Side-chain edits in a minibinder against a Roseburia PTS sugar transporter

The starting design was an 89-residue minibinder that rested mainly through its second helix on the target, a PTS sugar transporter from Roseburia, or possibly one domain of it. All structures, and all verdicts on whether an edit raised, lowered or preserved binding, were computed rather than measured.

Target sequence: MKQIEVLIDAPEKAKKLCHILSGHKGAFDLAKGRYIVDGKSIIGVCTMDLSNPLTLTIHEEDDTVLEEIREFVVKAR

Starting design: SIQPIVLDVSQVFKLAGNNYSLIRKRLRMLVKILYKAYGMSPKVIKKLAEKLEELVQAYKKNYGKKRFRKVIEFSADNFSFRLLLEFKQ

Computed backbone of the complex, before any changes:
Amino acid sequence: MKQIEVLIDAPEKAKKLCHILSGHKGAFDLAKGRYIVDGKSIIGVCTMDLSNPLTLTIHEEDDTVLEEIREFVVKAR
Amino acid sequence: SIQPIVLDVSQVFKLAGNNYSLIRKRLRMLVKILYKAYGMSPKVIKKLAEKLEELVQAYKKNYGKKRFRKVIEFSADNFSFRLLLEFKQ
Repeated sequence: MKQIEVLIDAPEKAKKLCHILSGHKGAFDLAKGRYIVDGKSIIGVCTMDLSNPLTLTIHEEDDTVLEEIREFVVKAR
Repeated sequence: SIQPIVLDVSQVFKLAGNNYSLIRKRLRMLVKILYKAYGMSPKVIKKLAEKLEELVQAYKKNYGKKRFRKVIEFSADNFSFRLLLEFKQ
């Protein structure tokens, strides 16, 4: 299980991230505080506050997905 | 026979409190994402935006209440929507 910060502050970014995650078998959560949505659900994702970084939880190790989503990853600091 | 698109927008409102400009900005972003994801016509987008504004008005009217629930259901073209706004506190 890995957790990374992502920023998807444009409609194109939100759609692309959701599309990428949907192509992988594992479970993915996007979270901010107590609000958690399925990262594969564009309907869920679009209800999040996308103007700020979100925590993506990757439940199954998959280095392939990390490379595919690298453009959305933000530094923690 | 397309399944209803269920939009739970409770977080959009709860996170913004009484900042209605921010609420509307986030709702516009939500609409843009759905437009790109589903290829909705301008007619569908207009009706969705109108129904989301109805939620904004209901929220404003009931701001400060501990409990609030509003559901709006509508159809436009081949899309069916259920918009949910709910608080319990």

Along that helix, binder Leu30, Ile33, Leu34, Ala37 and Tyr38 covered a largely nonpolar target patch made of Pro11, Ala14, Ile42, Cys46 and Thr47. Binder Met29 and Lys32 also met target Pro11, while binder Arg26 and Lys36 formed salt bridges with target Asp49 and Glu12, respectively. The binder's first helix reached target Tyr35, Thr47 and Met48, and Ile5 on its first strand lay against target Ile43. Each variant was compared with its parent, the best design up to that point.

K36E scored level with the parent and was not kept. In the second helix, the lysine had lain against target Pro11, paired with Glu12 and made a backbone hydrogen bond to Lys15. Glutamate only grazed these residues, which suggested that the salt bridge was dispensable.

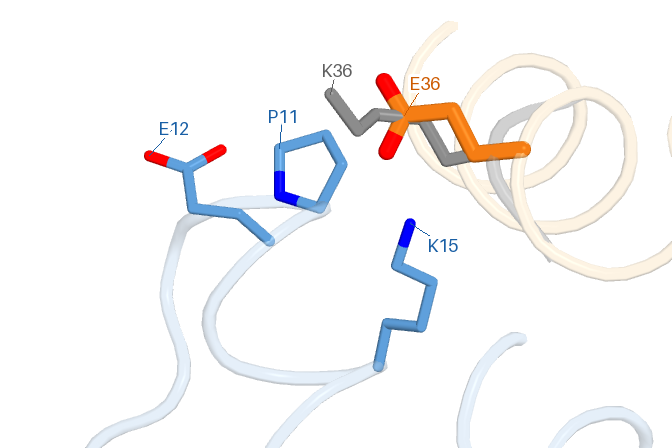
K36E beside target Pro11, Glu12 and Lys15, with the old side chain gray, the new one orange and target residues blue. Only one of the repeated predictions is pictured each time, with dashes for its possible hydrogen bonds; a bond that most other predictions lack is treated as absent in the text.

M29Y was far inferior by the score. The methionine had fitted against target Asp9, Ala10, Pro11 and Leu50, and with tyrosine the binder could not be placed reliably. A rigid ring may be unable to follow a surface that a flexible chain can.

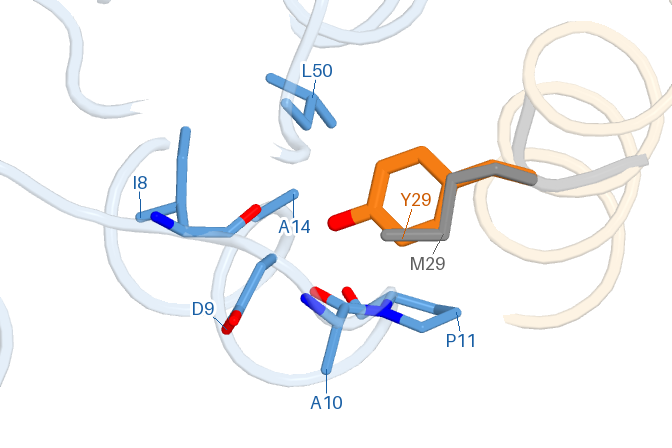
M29Y laid onto the parent's pose, near target Asp9, Ala10, Pro11 and Leu50.

R26P was predicted to impair binding severely, and its pose was uncertain. Proline cannot replace arginine's salt bridge to target Asp49, and its lack of a backbone amide hydrogen may also have disturbed the second helix.

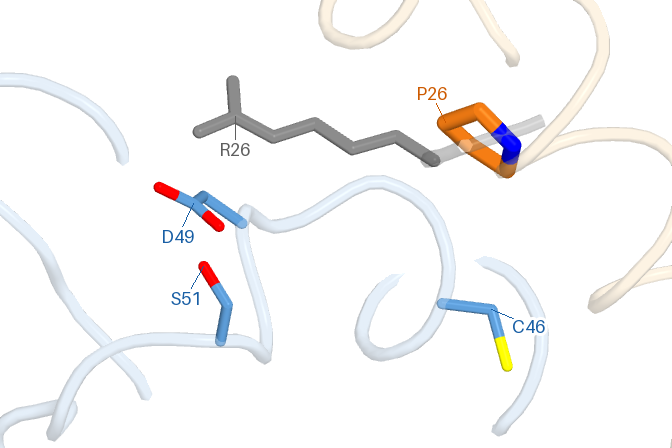
R26P with target Cys46, Asp49 and Ser51.

D8L scored far below the parent. This aspartate on the first strand had only brushed target Thr47, so the contacts did not explain why the variant lacked a dependable pose.

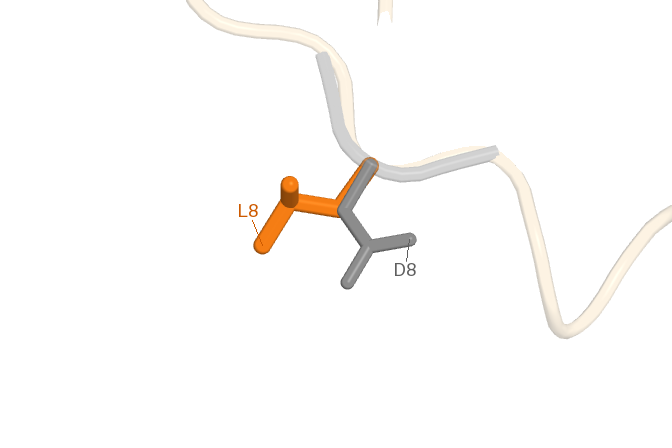
D8L laid onto the parent's pose, with no target residue near enough to draw.

For Q11V, the prediction was a large loss of binding. The glutamine had reached from the first helix to target Tyr35 and Met48, whereas valine left the binder's placement unclear. Valine is shorter, lacks the polar amide and suits helices less well, any of which could have mattered.

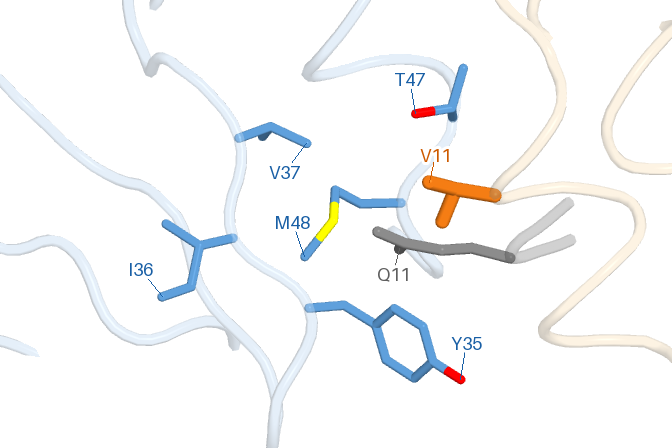
Q11V near target Tyr35, Thr47 and Met48.

Q11M was also far inferior by the score, again without a trustworthy pose. Methionine has roughly glutamine's reach and is comfortable in helices, so the two edits together pointed to the amide as the useful feature beside target Tyr35 and Met48.

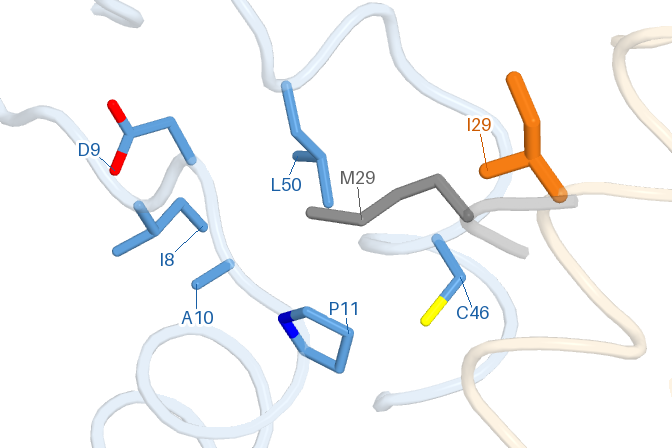
Q11M near target Tyr35, Thr47 and Met48.

M29I was expected to impair binding greatly, and no clear arrangement of the complex emerged. Isoleucine is nonpolar like methionine but branches next to the backbone, so hydrophobicity alone seemed insufficient between target Pro11 and Leu50.

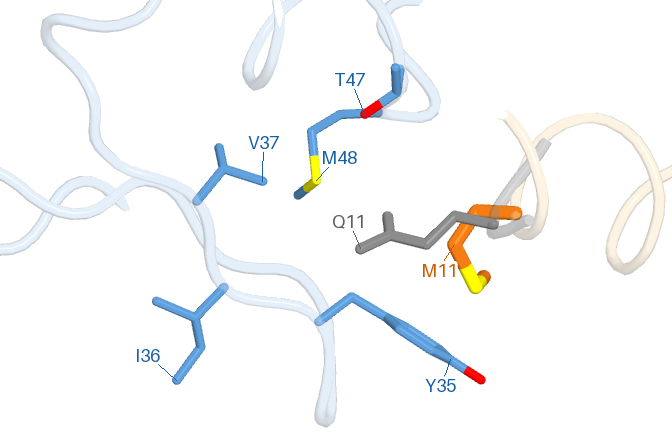
M29I among target Asp9, Ala10, Pro11, Cys46 and Leu50.

M29N likewise fell far below the parent by the score, with its pose unresolved. An aromatic, a branched and now a short polar replacement had all fared badly, implying that the surface around target Pro11 suited methionine's long, pliable, nonpolar chain.

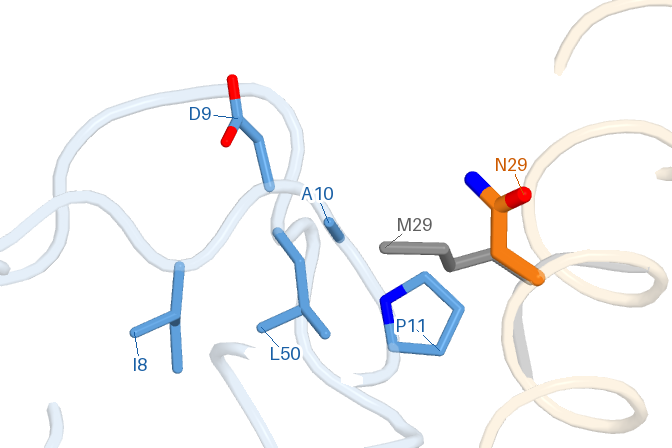
M29N laid onto the parent's pose, near target Asp9, Ala10, Pro11 and Leu50.

I33W was inferior by the score. The isoleucine had occupied the middle of the interface, touching target Pro11, Ala14, Ile42 and Cys46. Tryptophan gave no reliable placement, probably because its double ring was too bulky for the space between the two target helices.

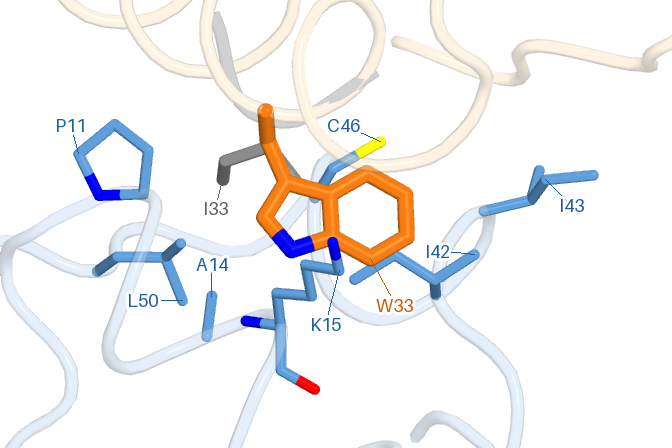
I33W laid onto the parent's pose, among target Pro11, Ala14, Ile42 and Cys46.

L30I was predicted to improve binding greatly, and this variant became the parent. Isoleucine touched target Cys46 and Thr47 just as leucine had, but contacts around it shifted. Binder Arg26 exchanged its salt bridge with target Asp49 for a hydrogen bond to the backbone of target Thr47, while binder Val12 and Met29 lost touch with target Thr47 and Ala10, respectively. Moving the side chain's branch point may have seated the helix more favorably.

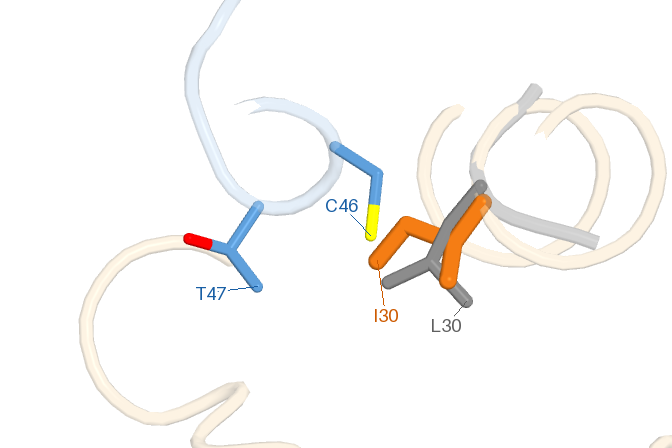
L30I against target Cys46 and Thr47.

M29Y, now made alongside Ile30, was again far inferior by the score. Methionine had rested on target Pro11, but tyrosine found no lasting partner. The hydrogen bond from binder Arg26 to target Thr47 also vanished, as did the contact of binder Ile33 with target Ala14, suggesting that the ring unsettled neighboring turns of the helix.

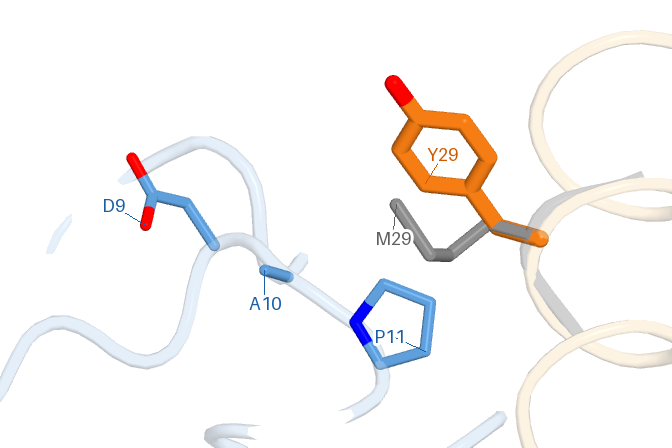
M29Y beside target Asp9, Ala10 and Pro11.

K36L was superior by the score and was carried forward with L30I. Leucine kept the contact with target Pro11 and the backbone hydrogen bond to Lys15, and also lay against Glu12, while binder Met29 regained target Ala10. Since reversing the charge had earlier made little difference, close nonpolar packing probably mattered more here than charge.

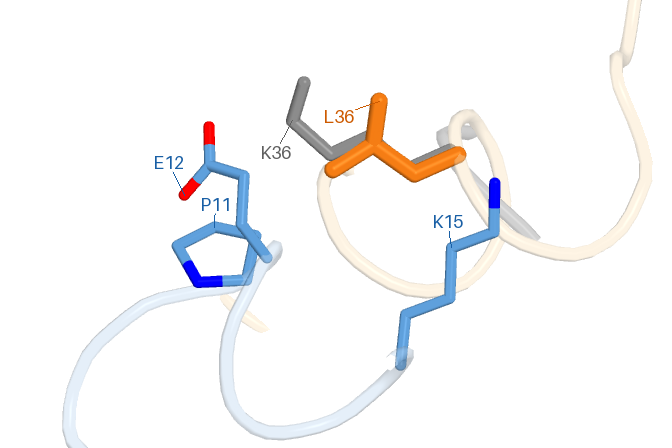
K36L beside target Pro11, Glu12 and Lys15.

R26V brought a steep predicted loss of binding. In the parent, the arginine hydrogen-bonded to the backbone of target Thr47 and Met48 and leaned on Asp49. With valine the pose became doubtful, plausibly because it has neither the reach nor the side-chain hydrogen-bond donors, a lack it shares with proline.

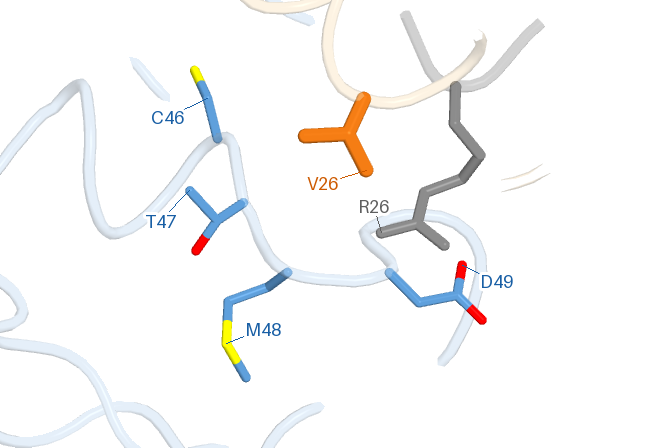
R26V with target Cys46, Thr47, Met48 and Asp49.

N18D left the score essentially unchanged, and the parent stayed. Neither asparagine nor aspartate at this binder loop position held a consistent contact with the target, so the added charge presumably had little to act on.

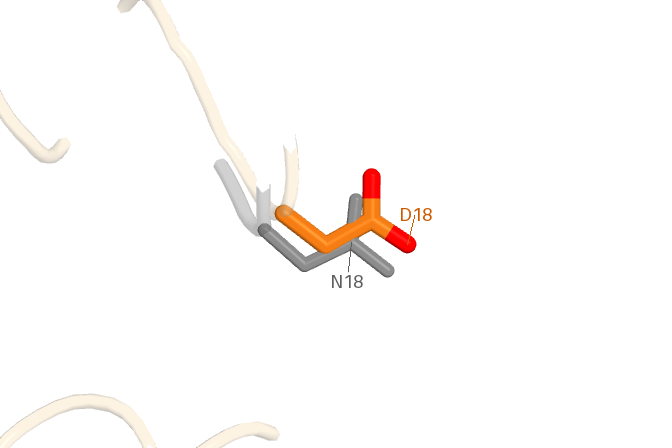
N18D, with no target residue near enough to draw.

L15Y was predicted to preserve binding and was not adopted. This first-helix leucine had touched target Tyr35 in the starting design but had no stable contact in the current parent. Tyrosine merely skimmed the target's Lys32 and Asp49, as might be expected at a roomy edge of the interface.

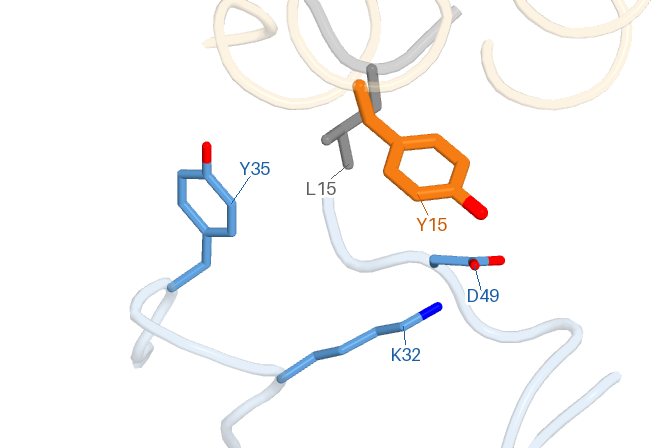
L15Y near target Lys32, Tyr35 and Asp49.

R26E was far inferior by the score. Glutamate made a hydrogen bond to target Ser51, and binder Ile30 picked up a contact with target Thr47, but arginine's bonds to the backbone of target Thr47 and Met48 were gone. A carboxylate cannot donate hydrogen bonds to backbone carbonyls, and target Asp49 may also have repelled it.

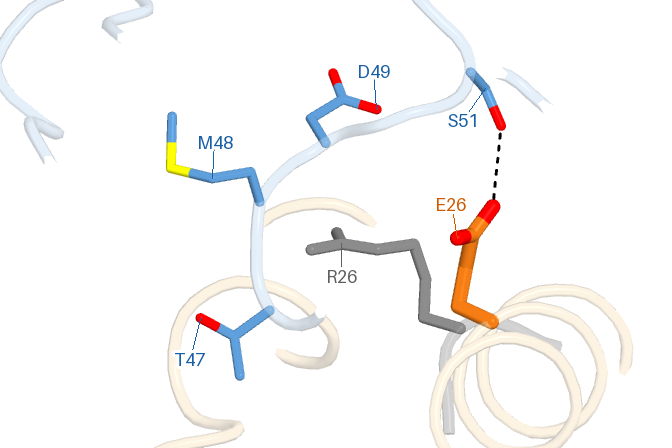
R26E with target Thr47, Met48, Asp49 and Ser51.

A37L was predicted to impair binding sharply. Alanine had sat against target Ile42, whereas the larger leucine only grazed Ile42 and Lys15. Binder Ile5, Ile33 and Leu34 lost target Ile43, Ala14 and Cys46, respectively, while binder Leu7 gained target Ile43 and binder Val12 gained target Thr47. The extra bulk appeared to shift the binder off its close fit.

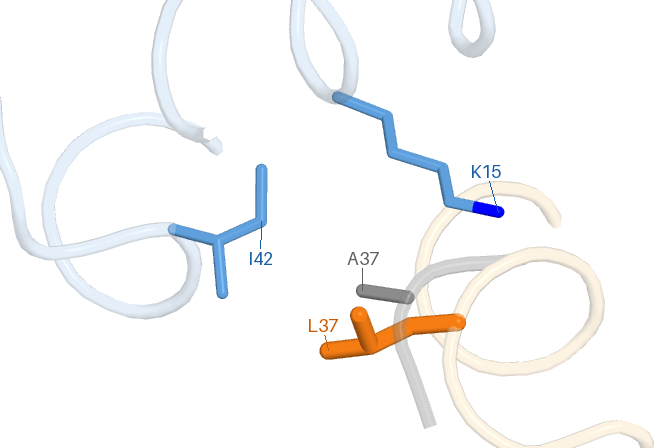
A37L beside target Lys15 and Ile42.

V6D was superior by the score and was kept. Valine and aspartate alike made only glancing contact with target Ile43 from the binder's first strand, so the contacts left this gain unexplained.

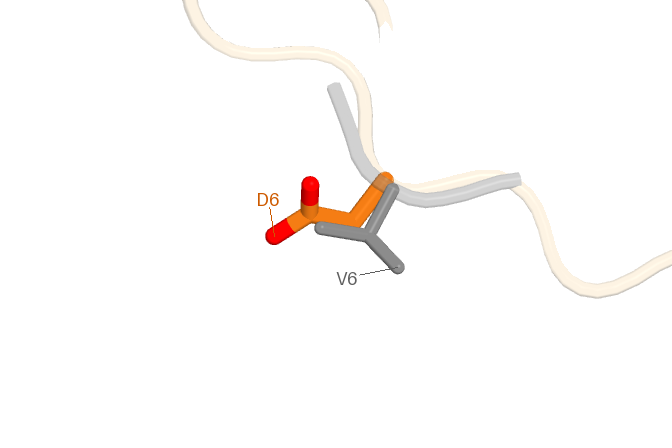
V6D, with no target residue near enough to draw.

The best design overall combined L30I, K36L and V6D. It was far superior to the starting design by the score, and its interface was predicted with confidence.

Final design: SIQPIDLDVSQVFKLAGNNYSLIRKRLRMIVKILYLAYGMSPKVIKKLAEKLEELVQAYKKNYGKKRFRKVIEFSADNFSFRLLLEFKQ

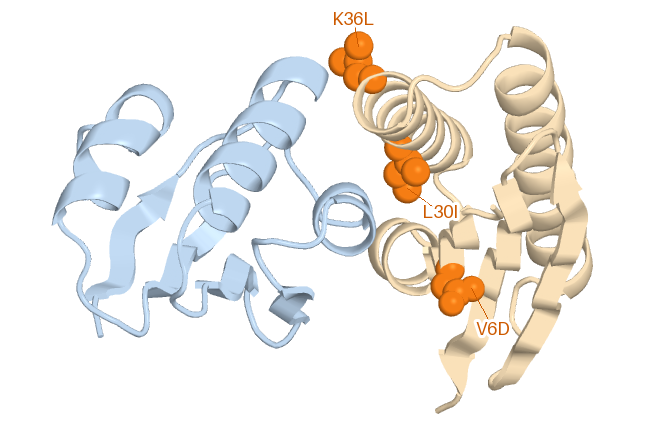
The whole final complex, with the target pale blue, the binder pale orange and the side chains that differ from the start as orange spheres.

Against this target, the predictions favored a binder helix laying closely fitted nonpolar side chains across target Pro11, Ala14, Ile42 and Cys46. On the binder, that meant flexible Met29, branched Ile30 and Ile33, nonpolar Leu36 and small Ala37. Binder Ile5, Lys32, Leu34 and Tyr38 added contacts but were never varied. Two polar binder residues were also favored: Arg26, donating hydrogen bonds to the target backbone at Thr47 and Met48, and Gln11, beside target Tyr35. Aspartate was preferred at binder positions 6 and 8 for reasons the contacts did not reveal, while positions 15 and 18 tolerated the edits tried. The predictions argued against adding bulk at binder positions 33 and 37, putting aromatic, branched or short polar residues at 29, placing nonpolar ones at 8 or 11, and giving up the arginine at 26.